Nanobody variants against primosomal replication protein N

Target sequence: MNASAGAVPVNQVTLEARLAARSDLRFTPAGVAALDFQLAHESMQVEASGERRVACELAAIALGPLAKDLSAVAVGAQLRCRGFLARRYRTGTSVALHVNEFELMEGN

Starting nanobody sequence: QVQLVETGGGLVQPGGSLRLSCTASGYTTISAKDNWVRQAPGKGLEWLSGIEVDSGNTYYVDSVKGRFTISRDNAKNTLYLQMNSLQPDDTAVYFCAREEEGSYYYGPDYWGQGTQVTVSS

The target was primosomal replication protein N from Betaproteobacteria. The site combined strand residues, including Arg26, Asp36 and Ile61, with a loop running from Arg88 to Ser94. That target loop offered positive charges at Arg88 and Arg90 and an aromatic ring at Tyr89. The nanobody met the site with all three of its binding loops, CDR1 to CDR3, and with framework Trp47.

All complexes were modeled, so the structures and binding outcomes are predictions rather than measurements. Every edit was made in the binder, and each mutant was compared with its parent, the best design up to that point. Residues are numbered sequentially along each chain, not by an antibody scheme.

1. Isoleucine 30 to valine and lysine 33 to methionine, placed in the starting CDR1, shifted predicted binding very favorably. Ile30 had rested against target Ala21, Arg22, Asp36 and Phe37, whereas Val30 held no lasting contact. Met33 kept the lysine's packing against target Tyr89 and Thr91 but lost its hydrogen bond to Thr91. Removing a positive charge beside an arginine-bearing loop may have helped, although neither edit was tested alone. This mutant became the parent.

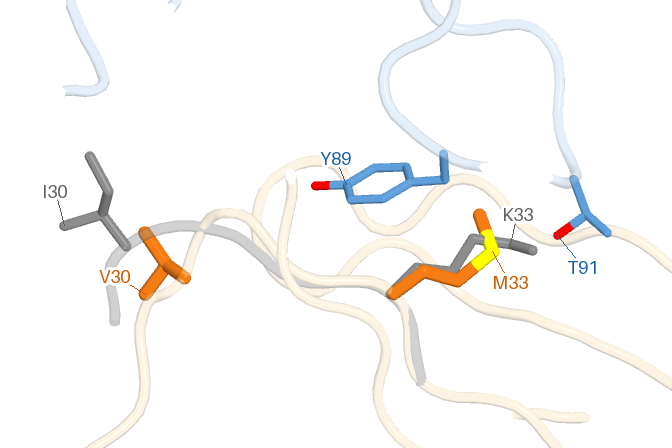
Isoleucine 30 to valine and lysine 33 to methionine with target Tyr89 and Thr91, the old binder laid onto the new pose (old side chains gray, new ones orange, target residues blue). In every panel, a dashed line is a polar contact in that particular model; the text counts only contacts that most of the models share.

2. Here threonine 29 to serine in CDR1 and glutamate 101 to phenylalanine in CDR3 lowered predicted binding. Ser29 gave up the threonine's packing against target Arg26. Phe101 reached more of the target, including Ala60 and Ala96, but could not keep the salt bridge to Arg88. The extra nonpolar contact apparently did not repay these losses, and the parent stayed.

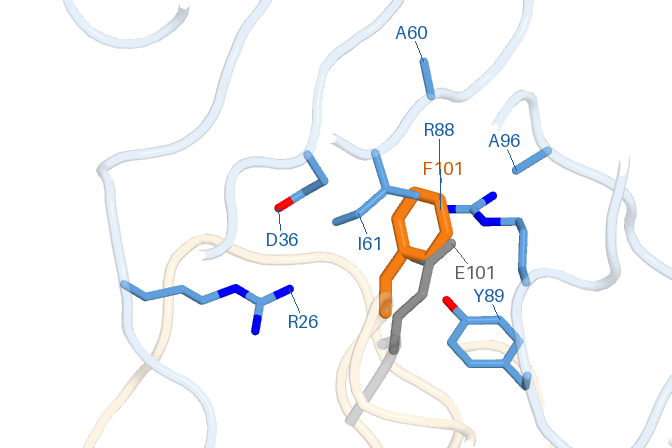
Glutamate 101 to phenylalanine among target Arg26, Asp36, Ala60, Ile61, Arg88, Tyr89 and Ala96.

3. As a variant of the parent, glutamate 99 to arginine in CDR3 was predicted to be a much weaker binder. Glu99 had lain against target Tyr89 and Arg90 and hydrogen-bonded to the Arg90 backbone. The mutant could not be placed reliably, so its contacts were unknown, but repulsion between the two arginines was a plausible cause.

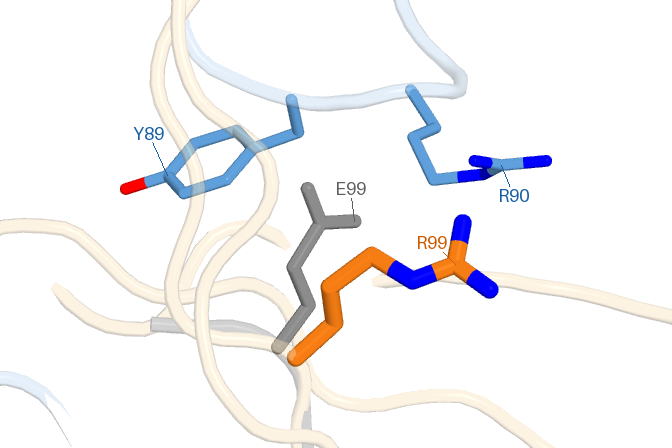
Glutamate 99 to arginine, laid onto the parent's pose, with target Tyr89 and Arg90.

4. Methionine 33 to glutamine, placed in the parent, left predicted binding where it was. Gln33 still lay against target Tyr89 and exchanged packing with target Thr91 for a hydrogen bond. A flexible, neutral side chain of this size seemed to serve whether polar or not. Met33 was retained.

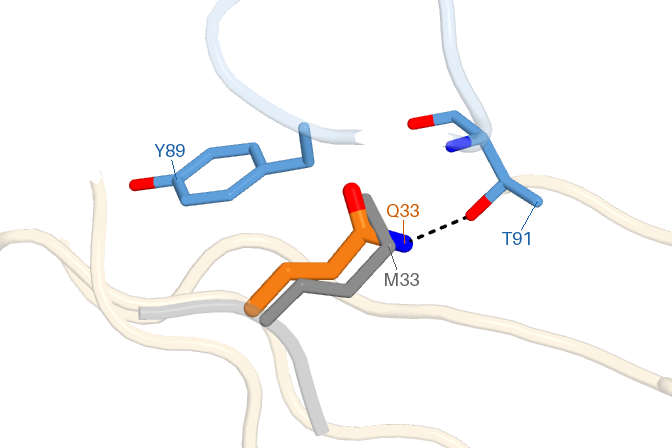
Methionine 33 to glutamine beside target Tyr89 and Thr91.

5. Tyrosine 59 to valine in CDR2 and tyrosine 106 to leucine in CDR3 together reduced computed binding. Tyr59 had covered target Gly92 and hydrogen-bonded to the backbone of target Thr93, while the shorter valine only grazed Gly92. Binder position 106 brushed target Arg90 both before and after. The contacts pointed toward position 59, though the pairing left that uncertain.

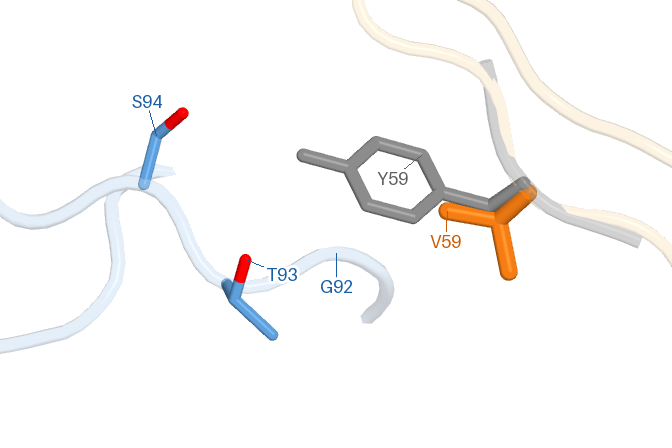
Tyrosine 59 to valine with target Gly92, Thr93 and Ser94.

6. The mutant carrying threonine 29 to aspartate and glutamate 99 to methionine was a much weaker binder in the prediction. No dependable pose emerged to show what became of the parent's contacts with target Arg26, Tyr89 and Arg90. As in mutant 3, the acid at binder position 99 was gone, but Asp29 may also have contributed.

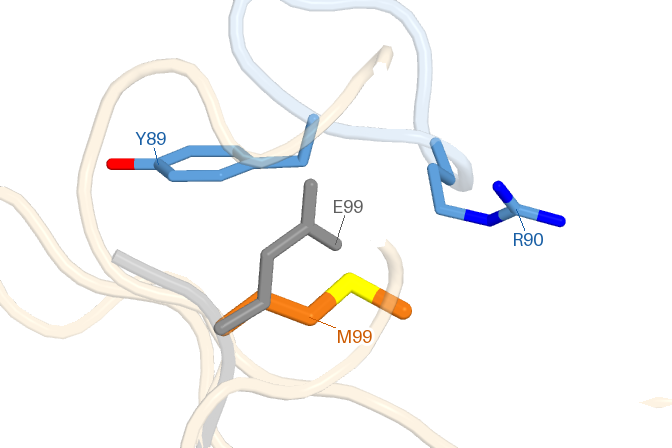
Glutamate 99 to methionine, laid onto the parent's pose, with target Tyr89 and Arg90.

7. Methionine 33 to tryptophan shifted the parent's predicted binding very unfavorably. Trp33 kept contact with target Tyr89 and Thr91 and added Gly92, while binder Tyr104 gained contact with target Arg90. These gains did not explain the drop. Since glutamine was tolerated here, the large, rigid ring may have fitted poorly against the target loop.

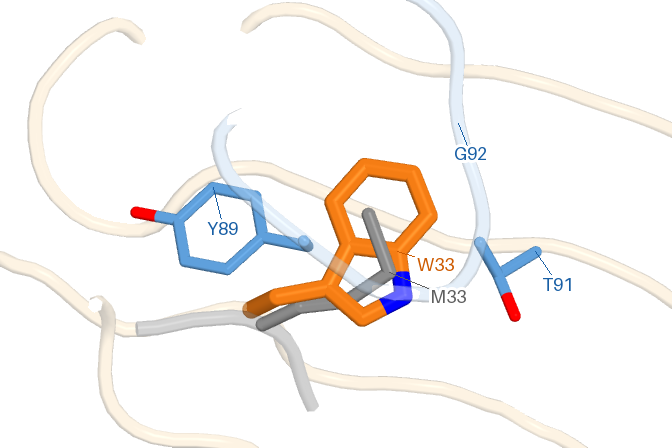
Methionine 33 to tryptophan beside target Tyr89, Thr91 and Gly92.

8. Here serine 31 to asparagine in CDR1 and glutamate 101 to glycine lowered modeled binding. Asn31 hydrogen-bonded to target Arg88, where serine had bonded to target Asp36. Gly101 kept the backbone hydrogen bond to target Arg26 but, lacking a side chain, lost the Arg88 salt bridge and the packing against target Ile61, Arg88 and Tyr89. This echoed mutant 2, again with a second edit clouding the cause.

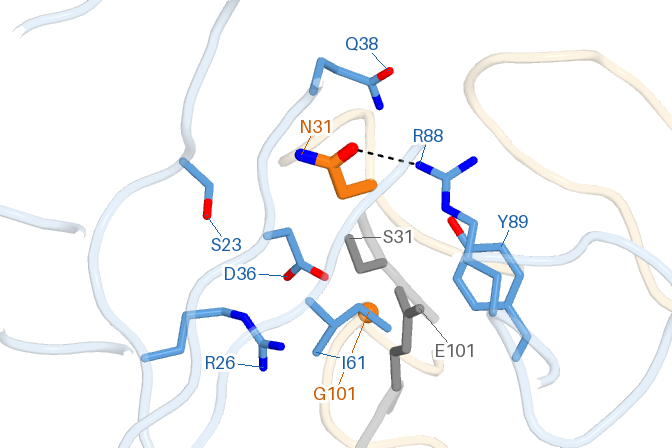
Glutamate 101 to glycine and serine 31 to asparagine with target residues including Arg26, Asp36, Ile61, Arg88 and Tyr89.

9. With tyrosine 106 to phenylalanine and glycine 107 to alanine in CDR3, the mutant was predicted to bind about as well as the parent. Phe106 made a hydrogen bond through its backbone to target Arg90, which Ala107, like the glycine, only skimmed. The tyrosine hydroxyl seemed to matter little in this parent. Neither edit was carried forward.

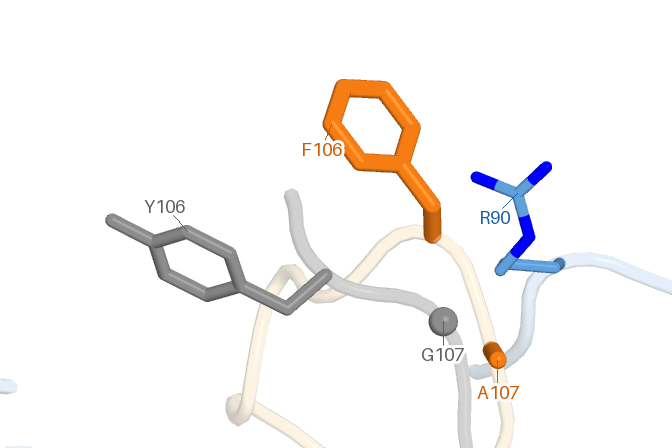
Tyrosine 106 to phenylalanine and glycine 107 to alanine near target Arg90.

10. Asparagine 57 to glutamine and tyrosine 59 to serine, placed in the parent's CDR2, shifted predicted binding unfavorably. The longer Gln57 gained a hydrogen bond to target Ser94. Ser59, however, lost the tyrosine's hold on target Gly92 and Thr93 and scarcely reached Thr91. As in mutant 5, losing the ring was a likely cost.

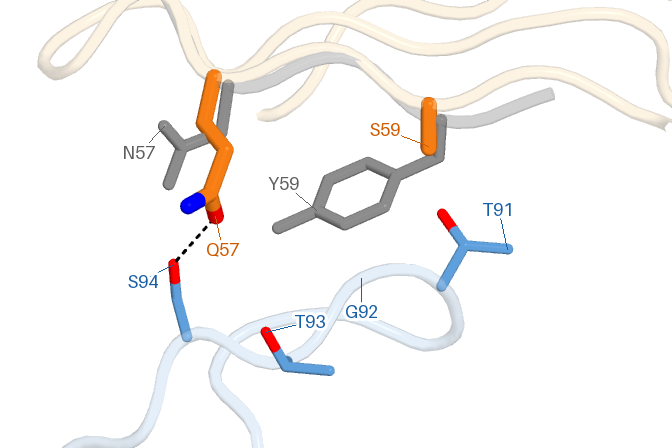
Tyrosine 59 to serine and asparagine 57 to glutamine along target Thr91 to Ser94.

11. Aspartate 54 to phenylalanine in CDR2 and glycine 102 to glutamate in CDR3 sharply lowered predicted binding. Asp54 had formed a salt bridge with target Arg88, and Gly102 had sat just within reach of target Thr28, Ile61 and Leu63. The mutant's pose was too uncertain to read. Either losing the charge pair or pushing an acid toward nonpolar residues could have been responsible.

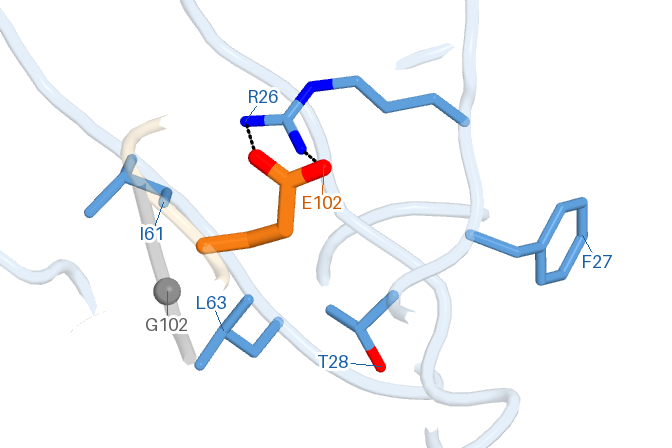
Glycine 102 to glutamate with target Arg26, Phe27, Thr28, Ile61 and Leu63.

12. As a variant of the parent, threonine 29 to tryptophan was expected to be a weaker binder. The threonine had packed against target Arg26, whereas the tryptophan lay on target Arg22, Ser23 and Asp36. A small residue beside Arg26 seemed to suit CDR1 better than a large one touching more residues.

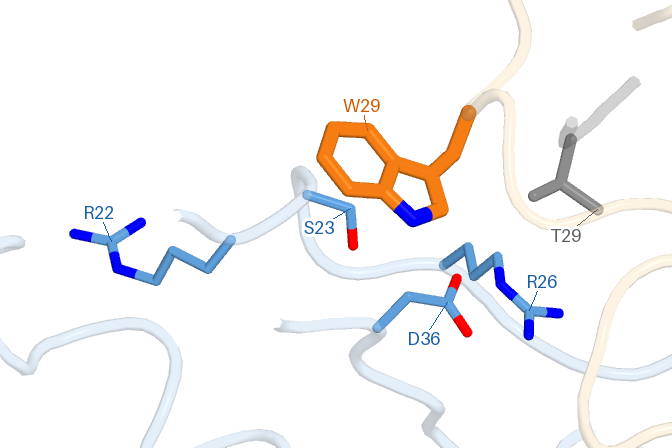
Threonine 29 to tryptophan with target Arg22, Ser23, Arg26 and Asp36.

13. Glutamate 99 to aspartate left predicted binding essentially unchanged. Asp99 preserved both the packing against target Tyr89 and Arg90 and the hydrogen bond to the Arg90 backbone. Set beside the arginine and methionine mutants, this suggested that the carboxylate mattered more than side-chain length. The parent kept Glu99.

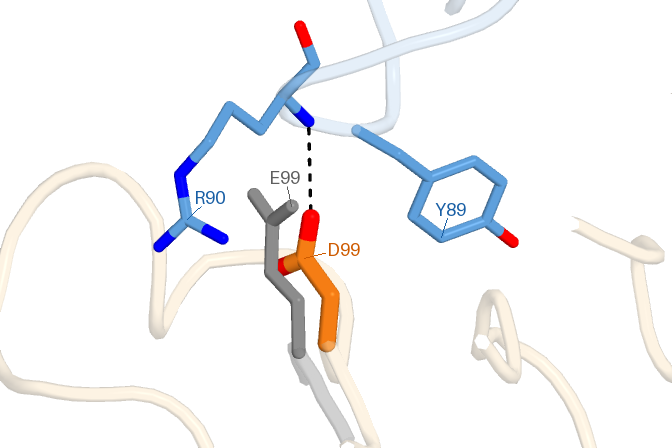
Glutamate 99 to aspartate beside target Tyr89 and Arg90.

14. Here tyrosine 104 to proline in CDR3 greatly raised predicted binding. Neither residue held a steady contact with the target, so the effect appeared indirect. Binder Tyr106 now packed against target Arg87 and Tyr89 and hydrogen-bonded to the Arg87 backbone, while binder Glu100 lost a salt bridge to target Arg26. Proline restricts the backbone and may have favored a loop shape that seated Tyr106. This mutant became the parent.

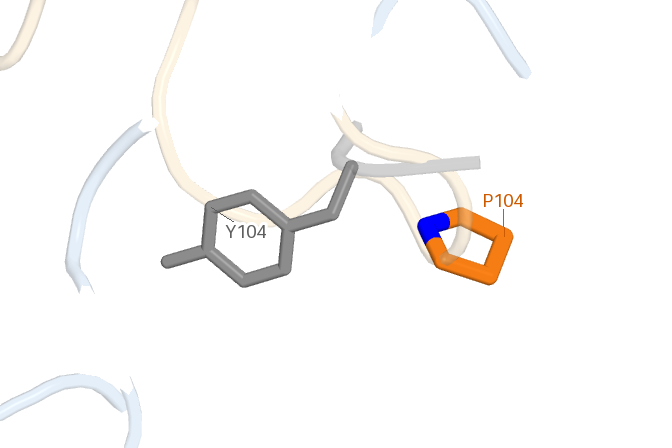
Tyrosine 104 to proline, the old binder laid onto the new pose, with no target residue near enough to draw.

15. As a variant of the new parent, serine 31 to threonine with tyrosine 59 to asparagine was predicted to bind much more weakly. Thr31 kept the serine's hydrogen bond and packing with target Asp36. Asn59 traded packing against target Gly92 for a hydrogen bond to the target's Thr91 backbone. The missing ring was again suspect, though a cost from threonine's extra methyl group could not be excluded.

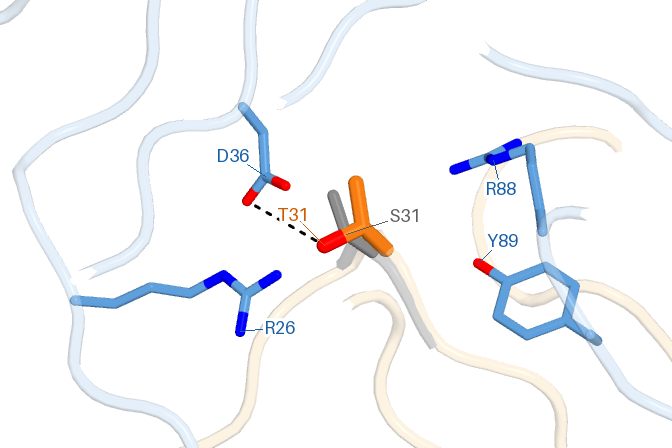
Serine 31 to threonine with target Arg26, Asp36, Arg88 and Tyr89.

16. Asparagine 57 to glycine and glycine 107 to glutamine, placed in the parent, moved computed binding unfavorably. Gly57 lost a marginal contact with target Ser94, and Gln107 stayed at the fringe of target Arg90. Elsewhere, binder Ser31 lost its hydrogen bond to target Asp36, and binder Glu52 its salt bridge to target Arg88. Adding or removing glycine changes loop flexibility, which might explain these indirect losses.

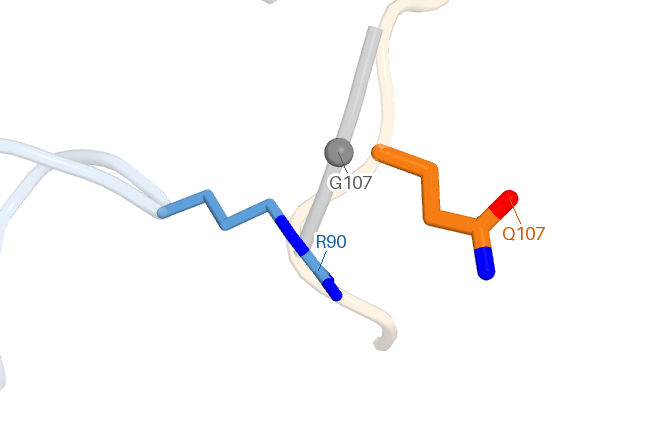
Glycine 107 to glutamine near target Arg90.

17. Here tyrosine 106 to glutamate and glycine 107 to valine lowered predicted binding. Tyr106 had lain across target Arg87, Tyr89 and Arg90 and bonded to the Arg87 backbone. Glu106 offered only a hydrogen bond from its own backbone to Arg90, which Val107 hardly reached. Even near arginines, an acid appeared a poor substitute for the seated ring, although the valine may have shared the blame.

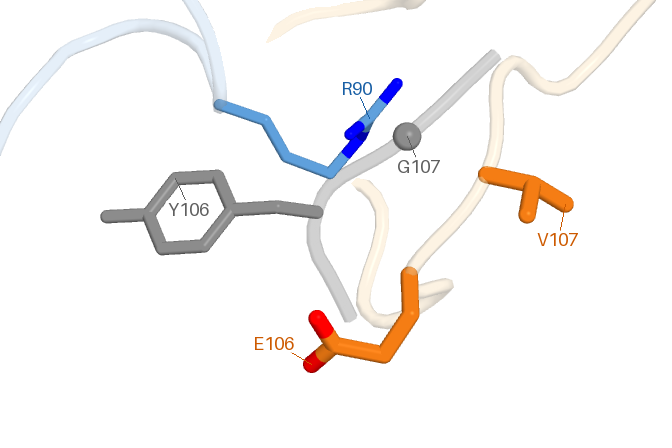
Tyrosine 106 to glutamate and glycine 107 to valine near target Arg90, the old binder laid onto the new pose.

18. Glutamate 101 to alanine with aspartate 109 to arginine, both in CDR3, gave a much weaker predicted binder. Ala101 lost the salt bridge to target Arg88, and Arg109 bonded to the backbone of target Phe27, where aspartate had rested on target Pro29. The pose shifted, and binder Glu52 and Tyr106 lost their bonds to target Arg88 and Arg87, respectively. A more positive CDR3 probably suited this arginine-rich surface poorly.

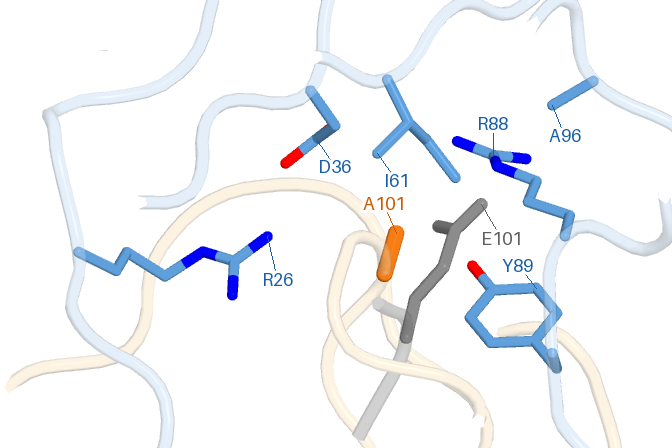
Glutamate 101 to alanine among target Arg26, Asp36, Ile61, Arg88, Tyr89 and Ala96.

The best design was mutant 14, carrying isoleucine 30 to valine, lysine 33 to methionine and tyrosine 104 to proline. Its interface was modeled with confidence, and it was predicted to bind far better than the start.

Final sequence: QVQLVETGGGLVQPGGSLRLSCTASGYTTVSAMDNWVRQAPGKGLEWLSGIEVDSGNTYYVDSVKGRFTISRDNAKNTLYLQMNSLQPDDTAVYFCAREEEGSPYYGPDYWGQGTQVTVSS

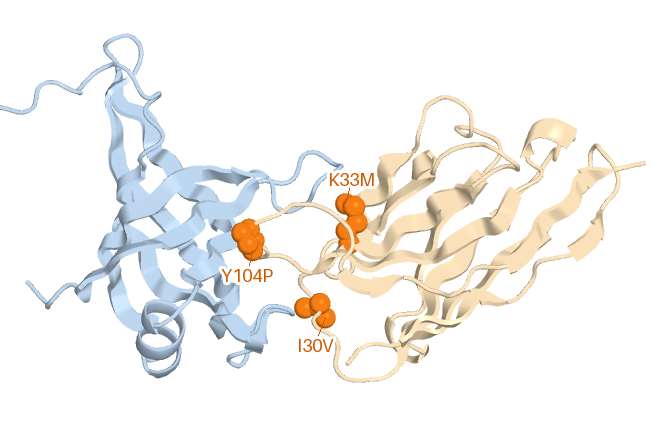
The whole final complex, with the target pale blue, the binder pale orange and the side chains that differ from the start as orange spheres.

The predictions favored a binder that met the target's Arg88 to Ser94 loop with acids and aromatic rings. Binder Glu52, Asp54 and Glu101 paired with target Arg88, and either glutamate or aspartate served at position 99 beside target Arg90. Binder Tyr59 covered target Gly92, Tyr106 lay across target Arg87, Tyr89 and Arg90, and Ser31 bonded to target Asp36, though these three, like Asp54 and Glu101, were edited only in pairs. Single edits supported a flexible, neutral residue at binder position 33, threonine over tryptophan at 29, and proline at 104, which probably shaped CDR3. The predictions disfavored tryptophan at 33, small replacements for Tyr59, and removal or reversal of the negative charges facing the target's arginines, even when a mutant gained other contacts.